User: What surface of the target, a 4Fe-4S ferredoxin from Sutterellaceae, is this minibinder modelled against?
Target: MAMSITEACIGCGVCLPECPNGAIDTDDSGRYFIRFGLCTECLTVHERPRCLSLCPIPQCIEPSQRRTETKEDLLRKVHRIAIHRAFRALDSAEGN
Starting binder: SLIHRMLRMANILLPLITPLINRARLMPKMSESLRRSLIREMESIRAEVRKVKNGVFPKSPEPLRRRHADLRRIFDIMEAQ

Predicted starting complex, target first:
């Protein structure tokens, strides 16, 4: 499902540095959003989404309506993110 | 040093390979011939990278760069399925 940030968000920014995948960003208007392709619902890291636990605003962080994701889908996303990180690390190692 | 660079590359590459092999085994949409070809290639890469971890170094980092590029290409093929 991924998490999403609703219109209730006040822009406080407390969640931004706490996302393990760097999934939280701002759009052209400065509104916070969660990149669907990077949100794993904190599977393998926390028991619950960290952003949901931190946000002080009721109903600000909710499950996304974009698509149903099974546990297997989320694990695949976790592995894909880790693989992309490793490829970036290899690019750096090759250049140094 | 060149040896330290090659060891660092091998240490980053090696953990990627077995998870990708396991994913290729389980993908329902992939043809069996493509699956076998990708797994065989990944197993060859894994064996080559293991040699570097075990102290068998090529003369330069270029073979490891090639295997990194090969693994990236394989990943892209799998993602397109």
């Amino acid at each position: 499902m991924a998490m999403s940030i609703t219109e209730a968000c006040i822009g406080c920014g407390v969640c931004l540095p706490e996302c393990p995948n760097g999934a939280i960003d701002t759009d052209d208007s400065g509104r916070y959003f969660i990149r669907f392709g990077l949100c794993t619902e904190c599977l393998t890291v926390h028991e619950r989404p960290r952003c949901l636990s931190l946000c002080p605003i009721p109903q600000c962080i909710e499950p996304s309506q974009r698509r149903t994701e099974t546990k297997e889908d989320l694990l695949r996303k976790v592995h894909r993110i880790a693989i992309h990180r490793a490829f970036r690390a290899l690019d750096s190692a090759e250049g140094n | 040093s060149l040896i330290h660079r090659m060891l660092r590359m091998a240490n980053i590459l090696l953990p990627l390979i077995t998870p990708l092999i396991n994913r290729a085994r389980l993908m329902p949409k992939m043809s069996e011939s493509l699956r076998r070809s990708l797994i065989r290639e990944m197993e060859s890469i894994r064996a080559e990278v293991r040699k570097v971890k075990n102290g068998v170094f090529p003369k330069s980092p270029e073979p490891l760069r090639r295997r990194h590029a090969d693994l990236r290409r394989i990943f892209d093929i799998m993602e397109a399925q």

Model: The site is a helical stretch near the target's C-terminus, though the starting binder has no reliable placement there. All structures and binding effects here, however plausible, are computed rather than measured.

User: Is it true that the binder substitution P19E would leave predicted binding unaffected?

Model: No, it would rise. The binder now settles on the target, with E19 in its first helix hydrogen-bonding to target H79 and resting against H79 and I83. Proline disrupts helices, so its removal may matter as much as the new bond. This becomes the best design so far.

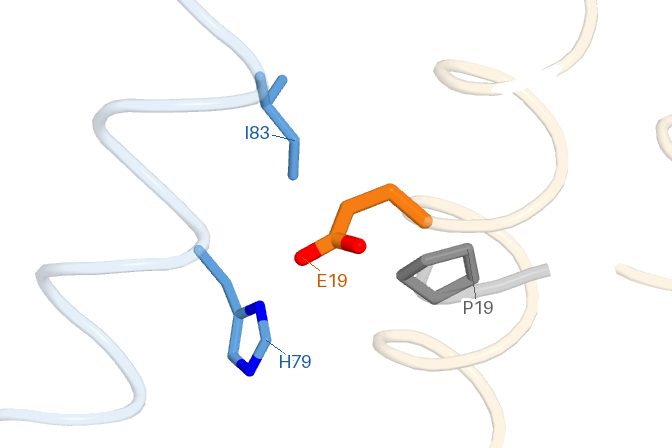
P19E beside target H79 and I83, with the old side chain gray, the new one orange and target residues blue. Throughout, dashed lines are the polar contacts of just the one model drawn; the discussion ignores those that don't recur across predictions.

User: How would you describe the predicted impact of E19K+F75L+E79A?

Model: Negligible, most likely, so it is not kept. K19 gives up the bond to target H79 and lies against A82 and I83. In the binder's third helix, the smaller L75 keeps target F87 but loses I83 and H84, while position 79 has no lasting contact either way. The H79 bond seems dispensable.

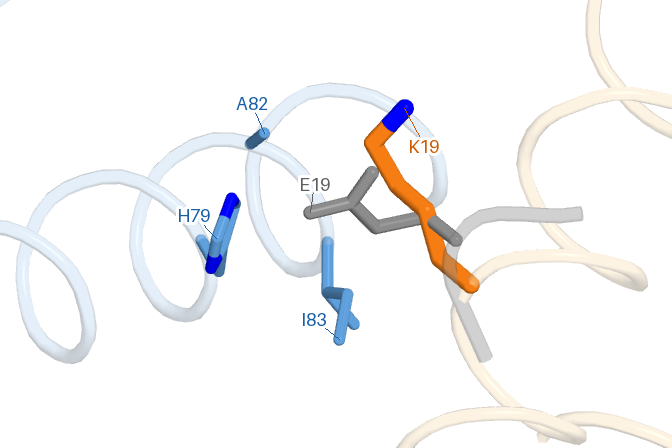
E19K with target H79, A82 and I83.

User: Which direction does predicted binding move with I12M+R23E+F75I?

Model: Sharply downward, with no dependable pose. Binder I12 loses its place against target A86, A89 and L90, and R23 and F75 lose theirs on I83. Since leucine is tolerated at binder position 75, losing the ring alone is an unlikely explanation.

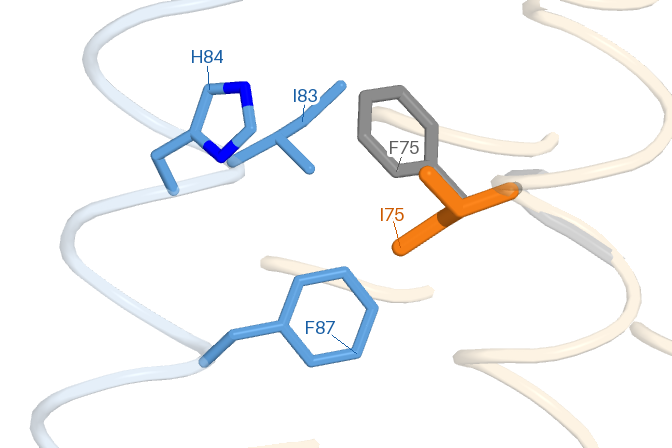
F75I laid onto the earlier pose, with target I83, H84 and F87.

User: Report the expected outcome of I12Y+R72V+E79D relative to the best design so far.

Model: Likely much impaired, and the placement becomes uncertain. Valine cannot reproduce binder R72's salt bridge to target D91 and has less reach toward F87. Tyrosine at binder position 12 might also crowd target A86 and A89.

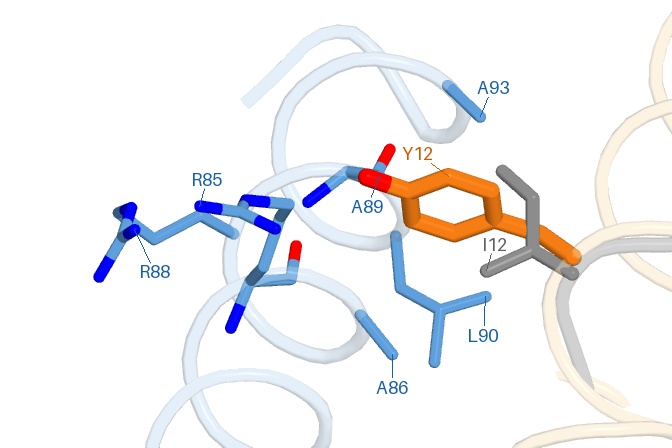
I12Y laid onto the earlier pose, near target A86, A89, L90 and A93.

User: Should the M9Q+E19K+H68I variant be expected to bind worse than the best design so far?

Model: No, about the same in the prediction, so nothing carries forward. Binder Q9 shifts from target E94 to L90, and K19 only grazes A82 and I83. I68 keeps target L90 but loses F87 and the hydrogen bond to E94. Binder R65 gains a salt bridge to E94, which may compensate.

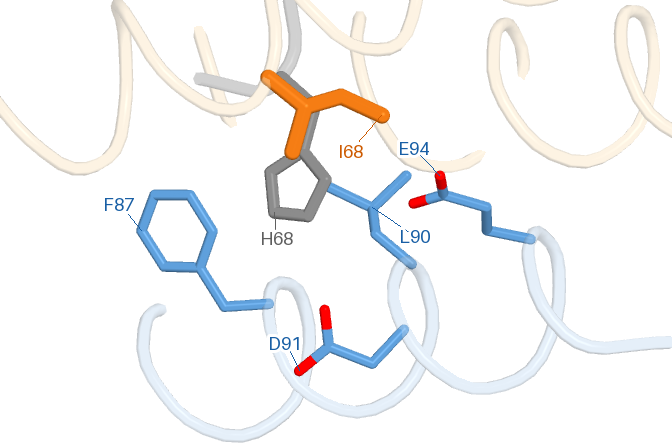
H68I with target F87, L90, D91 and E94.

User: Would L16Q+E19Y+E79D leave predicted binding unaffected?

Model: No, it would drop steeply, leaving no clear binding position. Binder L16 normally nestles among target I83, A86 and F87, a greasy patch ill suited to polar glutamine. That is a plausible cause, though Y19 and D79 may contribute.

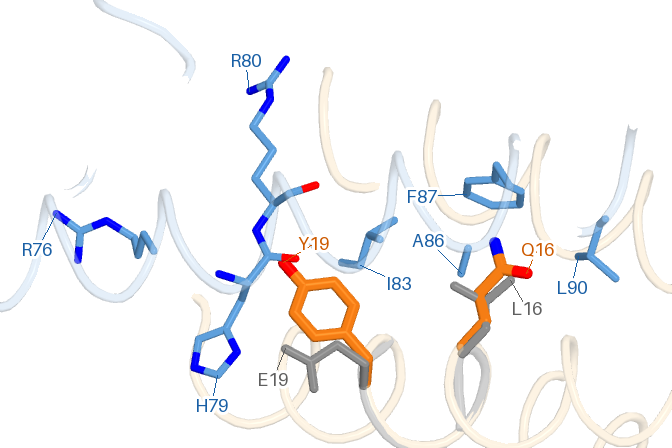
L16Q and E19Y laid onto the earlier pose, near target H79, I83, A86 and F87.

User: How would you describe the expected impact of L16H+F75Y+E79K?

Model: Strongly negative, most likely, with no trustworthy pose. Binder L16 and F75 both cover target I83 and F87, and both replacements bring polar groups. Burying those without hydrogen-bond partners could be costly.

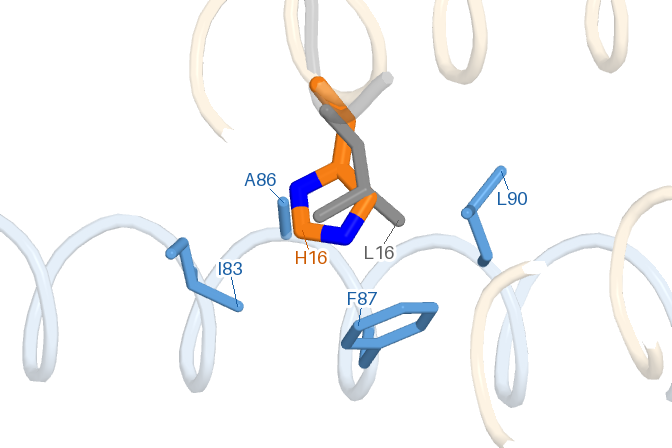
L16H with target I83, A86, F87 and L90.

User: Which way does predicted binding go with L13Y+L20Y+R72V?

Model: Far downward, and the binder no longer docks convincingly. Its L13 on target L90 and L20 on I83 both become larger, more polar tyrosines, while V72 cannot pair with target D91. Both R72V variants fare badly, but neither isolates that substitution.

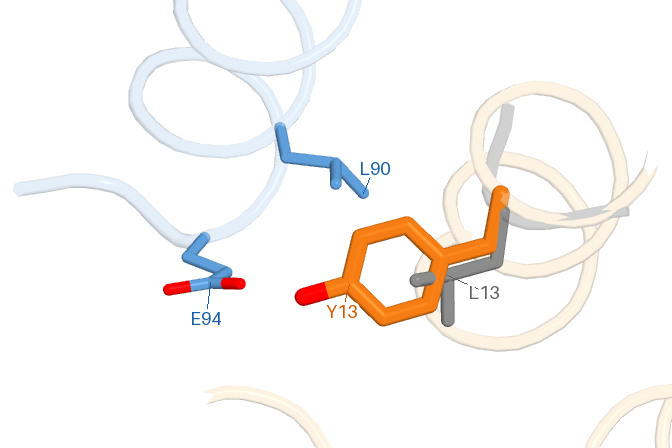
L13Y laid onto the earlier pose, with target L90 and E94.

User: Report the expected outcome of E19D+R65M+L71T.

Model: Likely far weaker than the best design so far, with an unresolved placement. Aspartate shortens the binder's reach toward target H79, methionine removes a positive charge beside E94, and threonine offers F87 less nonpolar surface than leucine. Aspartate and threonine also suit helices poorly, so the cause is unclear.

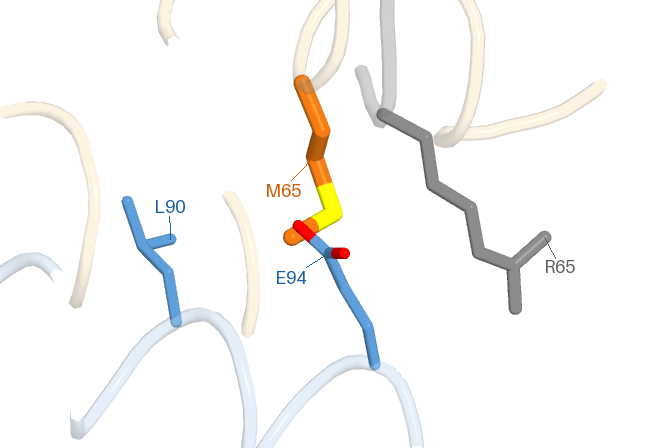
R65M laid onto the earlier pose, with target L90 and E94.

User: For deciding what to keep, should H68K be expected to bind worse?

Model: No, it is predicted to bind about equally, and it is not kept. Binder K68 preserves the packing against target F87, L90 and E94 and forms salt bridges with D91 and E94. Such exposed charge pairs may gain little over contact with water.

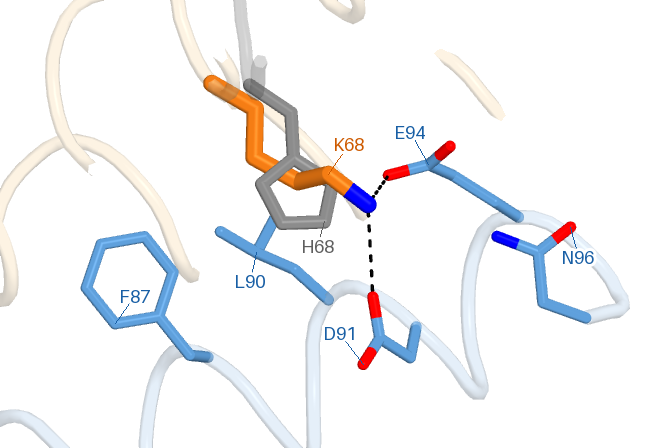
H68K with target F87, L90, D91 and E94.

User: Is it true that I12K+L20F+R23Y would leave predicted binding unaffected?

Model: No, it would rise. Binder Y23 spreads across target R76, H79, R80 and I83, where arginine met only I83. F20 adds target F87 to its I83 contact, and K12 keeps A89 and L90 but leaves A86. Broader aromatic coverage may explain the gain, though no substitution is tested alone. This is now the best design so far.

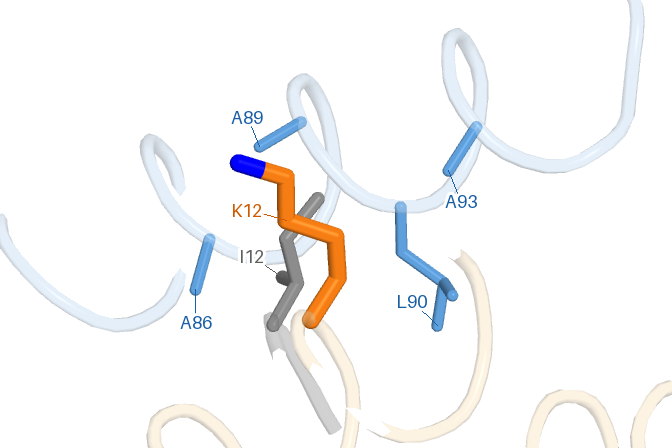
I12K with target A86, A89, L90 and A93.

User: How would you describe the predicted impact of L71F?

Model: Negligible, most likely, so leucine stays. Either side chain at binder position 71 rests on target F87, and the ring finds no additional partner. Binder H68 gains a hydrogen bond to target D91 and E19 slips off I83, with no evident net effect.

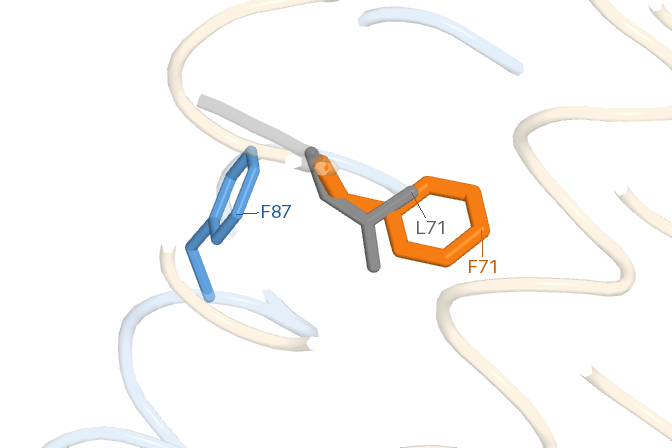
L71F with target F87.

User: Which direction does expected binding move with E19Q+L71K+R72M?

Model: Steeply downward, without a credible pose. Binder K71 puts a charge where leucine covers target F87, and M72 cannot form the salt bridge to D91. Those seem likelier causes than the mild change to Q19 near target H79.

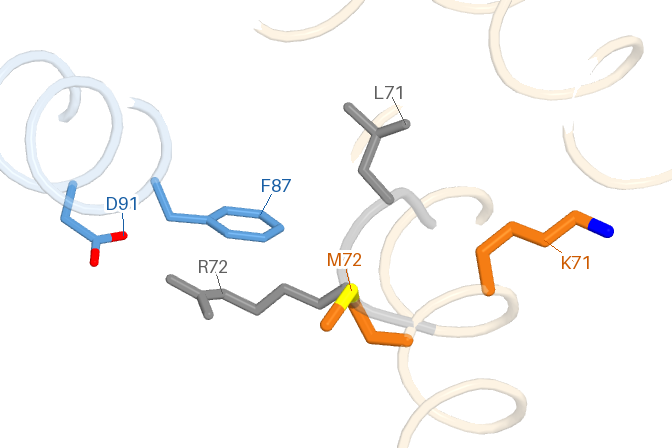
R72M and L71K laid onto the earlier pose, with target F87 and D91.

User: Report the expected outcome of E19F+F20W+Y23A.

Model: Likely much impaired, with no settled position on the target. Alanine removes the binder ring spanning target R76 to I83, tryptophan may be too bulky against I83 and F87, and phenylalanine cannot hydrogen-bond to H79. Their separate effects are unknown.

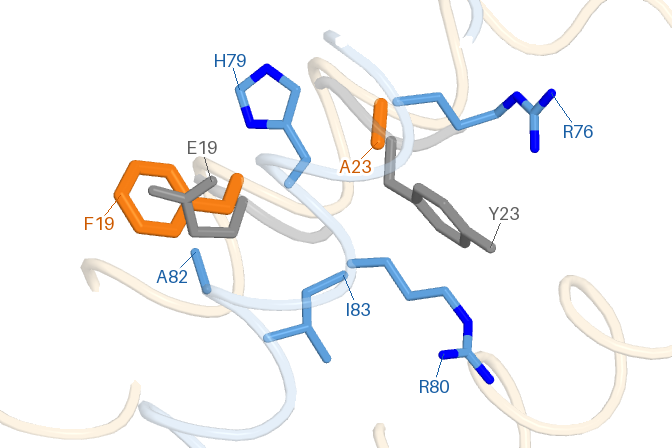
E19F and Y23A laid onto the earlier pose, with target R76, H79, R80, A82 and I83.

User: Should K12R+F20L+R72H be expected to bind worse than the best design so far?

Model: No, predicted binding is about the same, and the variant is set aside. Binder R12 keeps target L90 but loses A89, and L20 keeps I83 but loses F87. H72 still touches target F87 and hydrogen-bonds to D91, suggesting that a polar partner can replace the salt bridge. Binder R5 and R65 gain salt bridges to target E94, which may offset the losses.

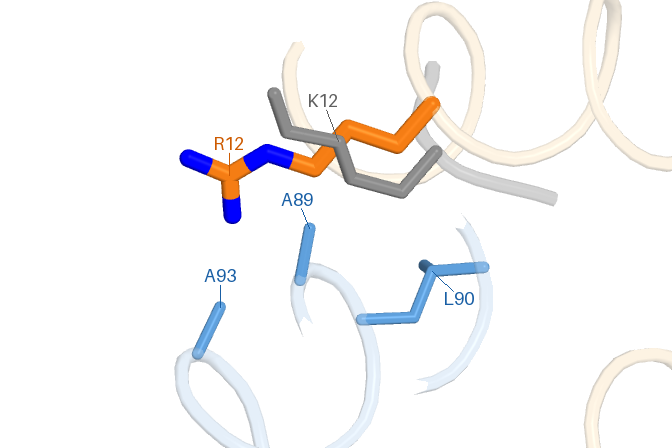
K12R with target A89, L90 and A93.

User: Would R5E+M9V+L13F leave predicted binding unaffected?

Model: No, it would rise. Binder V9 touches target A93 as well as E94, and K12 also gains A93. F13 sits on target L90 as leucine does, while position 5 remains at the fringe, with E5 just brushing E94. A snugger fit near target A93 may help, but the contacts do not single out a cause. These substitutions are kept.

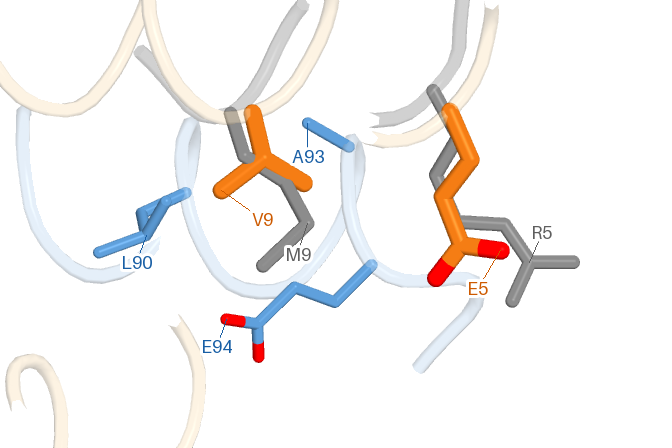
M9V and R5E with target L90, A93 and E94.

User: Which design comes out best, and what does this target want?

Model: The best combines P19E, I12K+L20F+R23Y and R5E+M9V+L13F. It has a confidently modelled interface and is predicted to bind far better than the start.
Final binder: SLIHEMLRVANKFLPLITEFINYARLMPKMSESLRRSLIREMESIRAEVRKVKNGVFPKSPEPLRRRHADLRRIFDIMEAQ

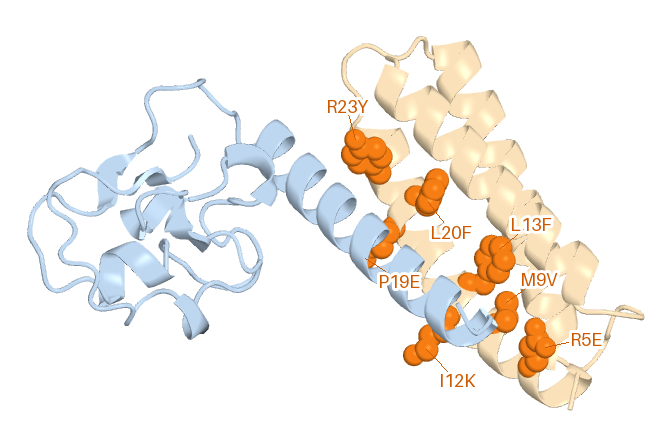
The final complex, with the target pale blue, the binder pale orange and side chains that differ from the start as orange spheres.

The predictions favor nonpolar cover for target I83, A86, F87 and L90, supplied by binder F13, L16, F20, L71 and F75. Leucine is tolerated at binder positions 20 and 75, and phenylalanine at 71. At one end of the site they favor binder Y23 lying across target R76, H79 and R80, and at the other, V9 and K12 against target A93.

Polar residues suit the rim. Binder E19 bonds to target H79, H68 to E94, R72 to D91 and, in the final model, E79 to R80. Binder positions 19 and 68 allow some variety, and extra salt bridges bring no clear predicted gain.

The predictions argue against proline at binder position 19, polar side chains at 16 or 71, and residues at 72 that cannot bond to target D91. Apart from the proline, those warnings come from combined substitutions and remain inferences.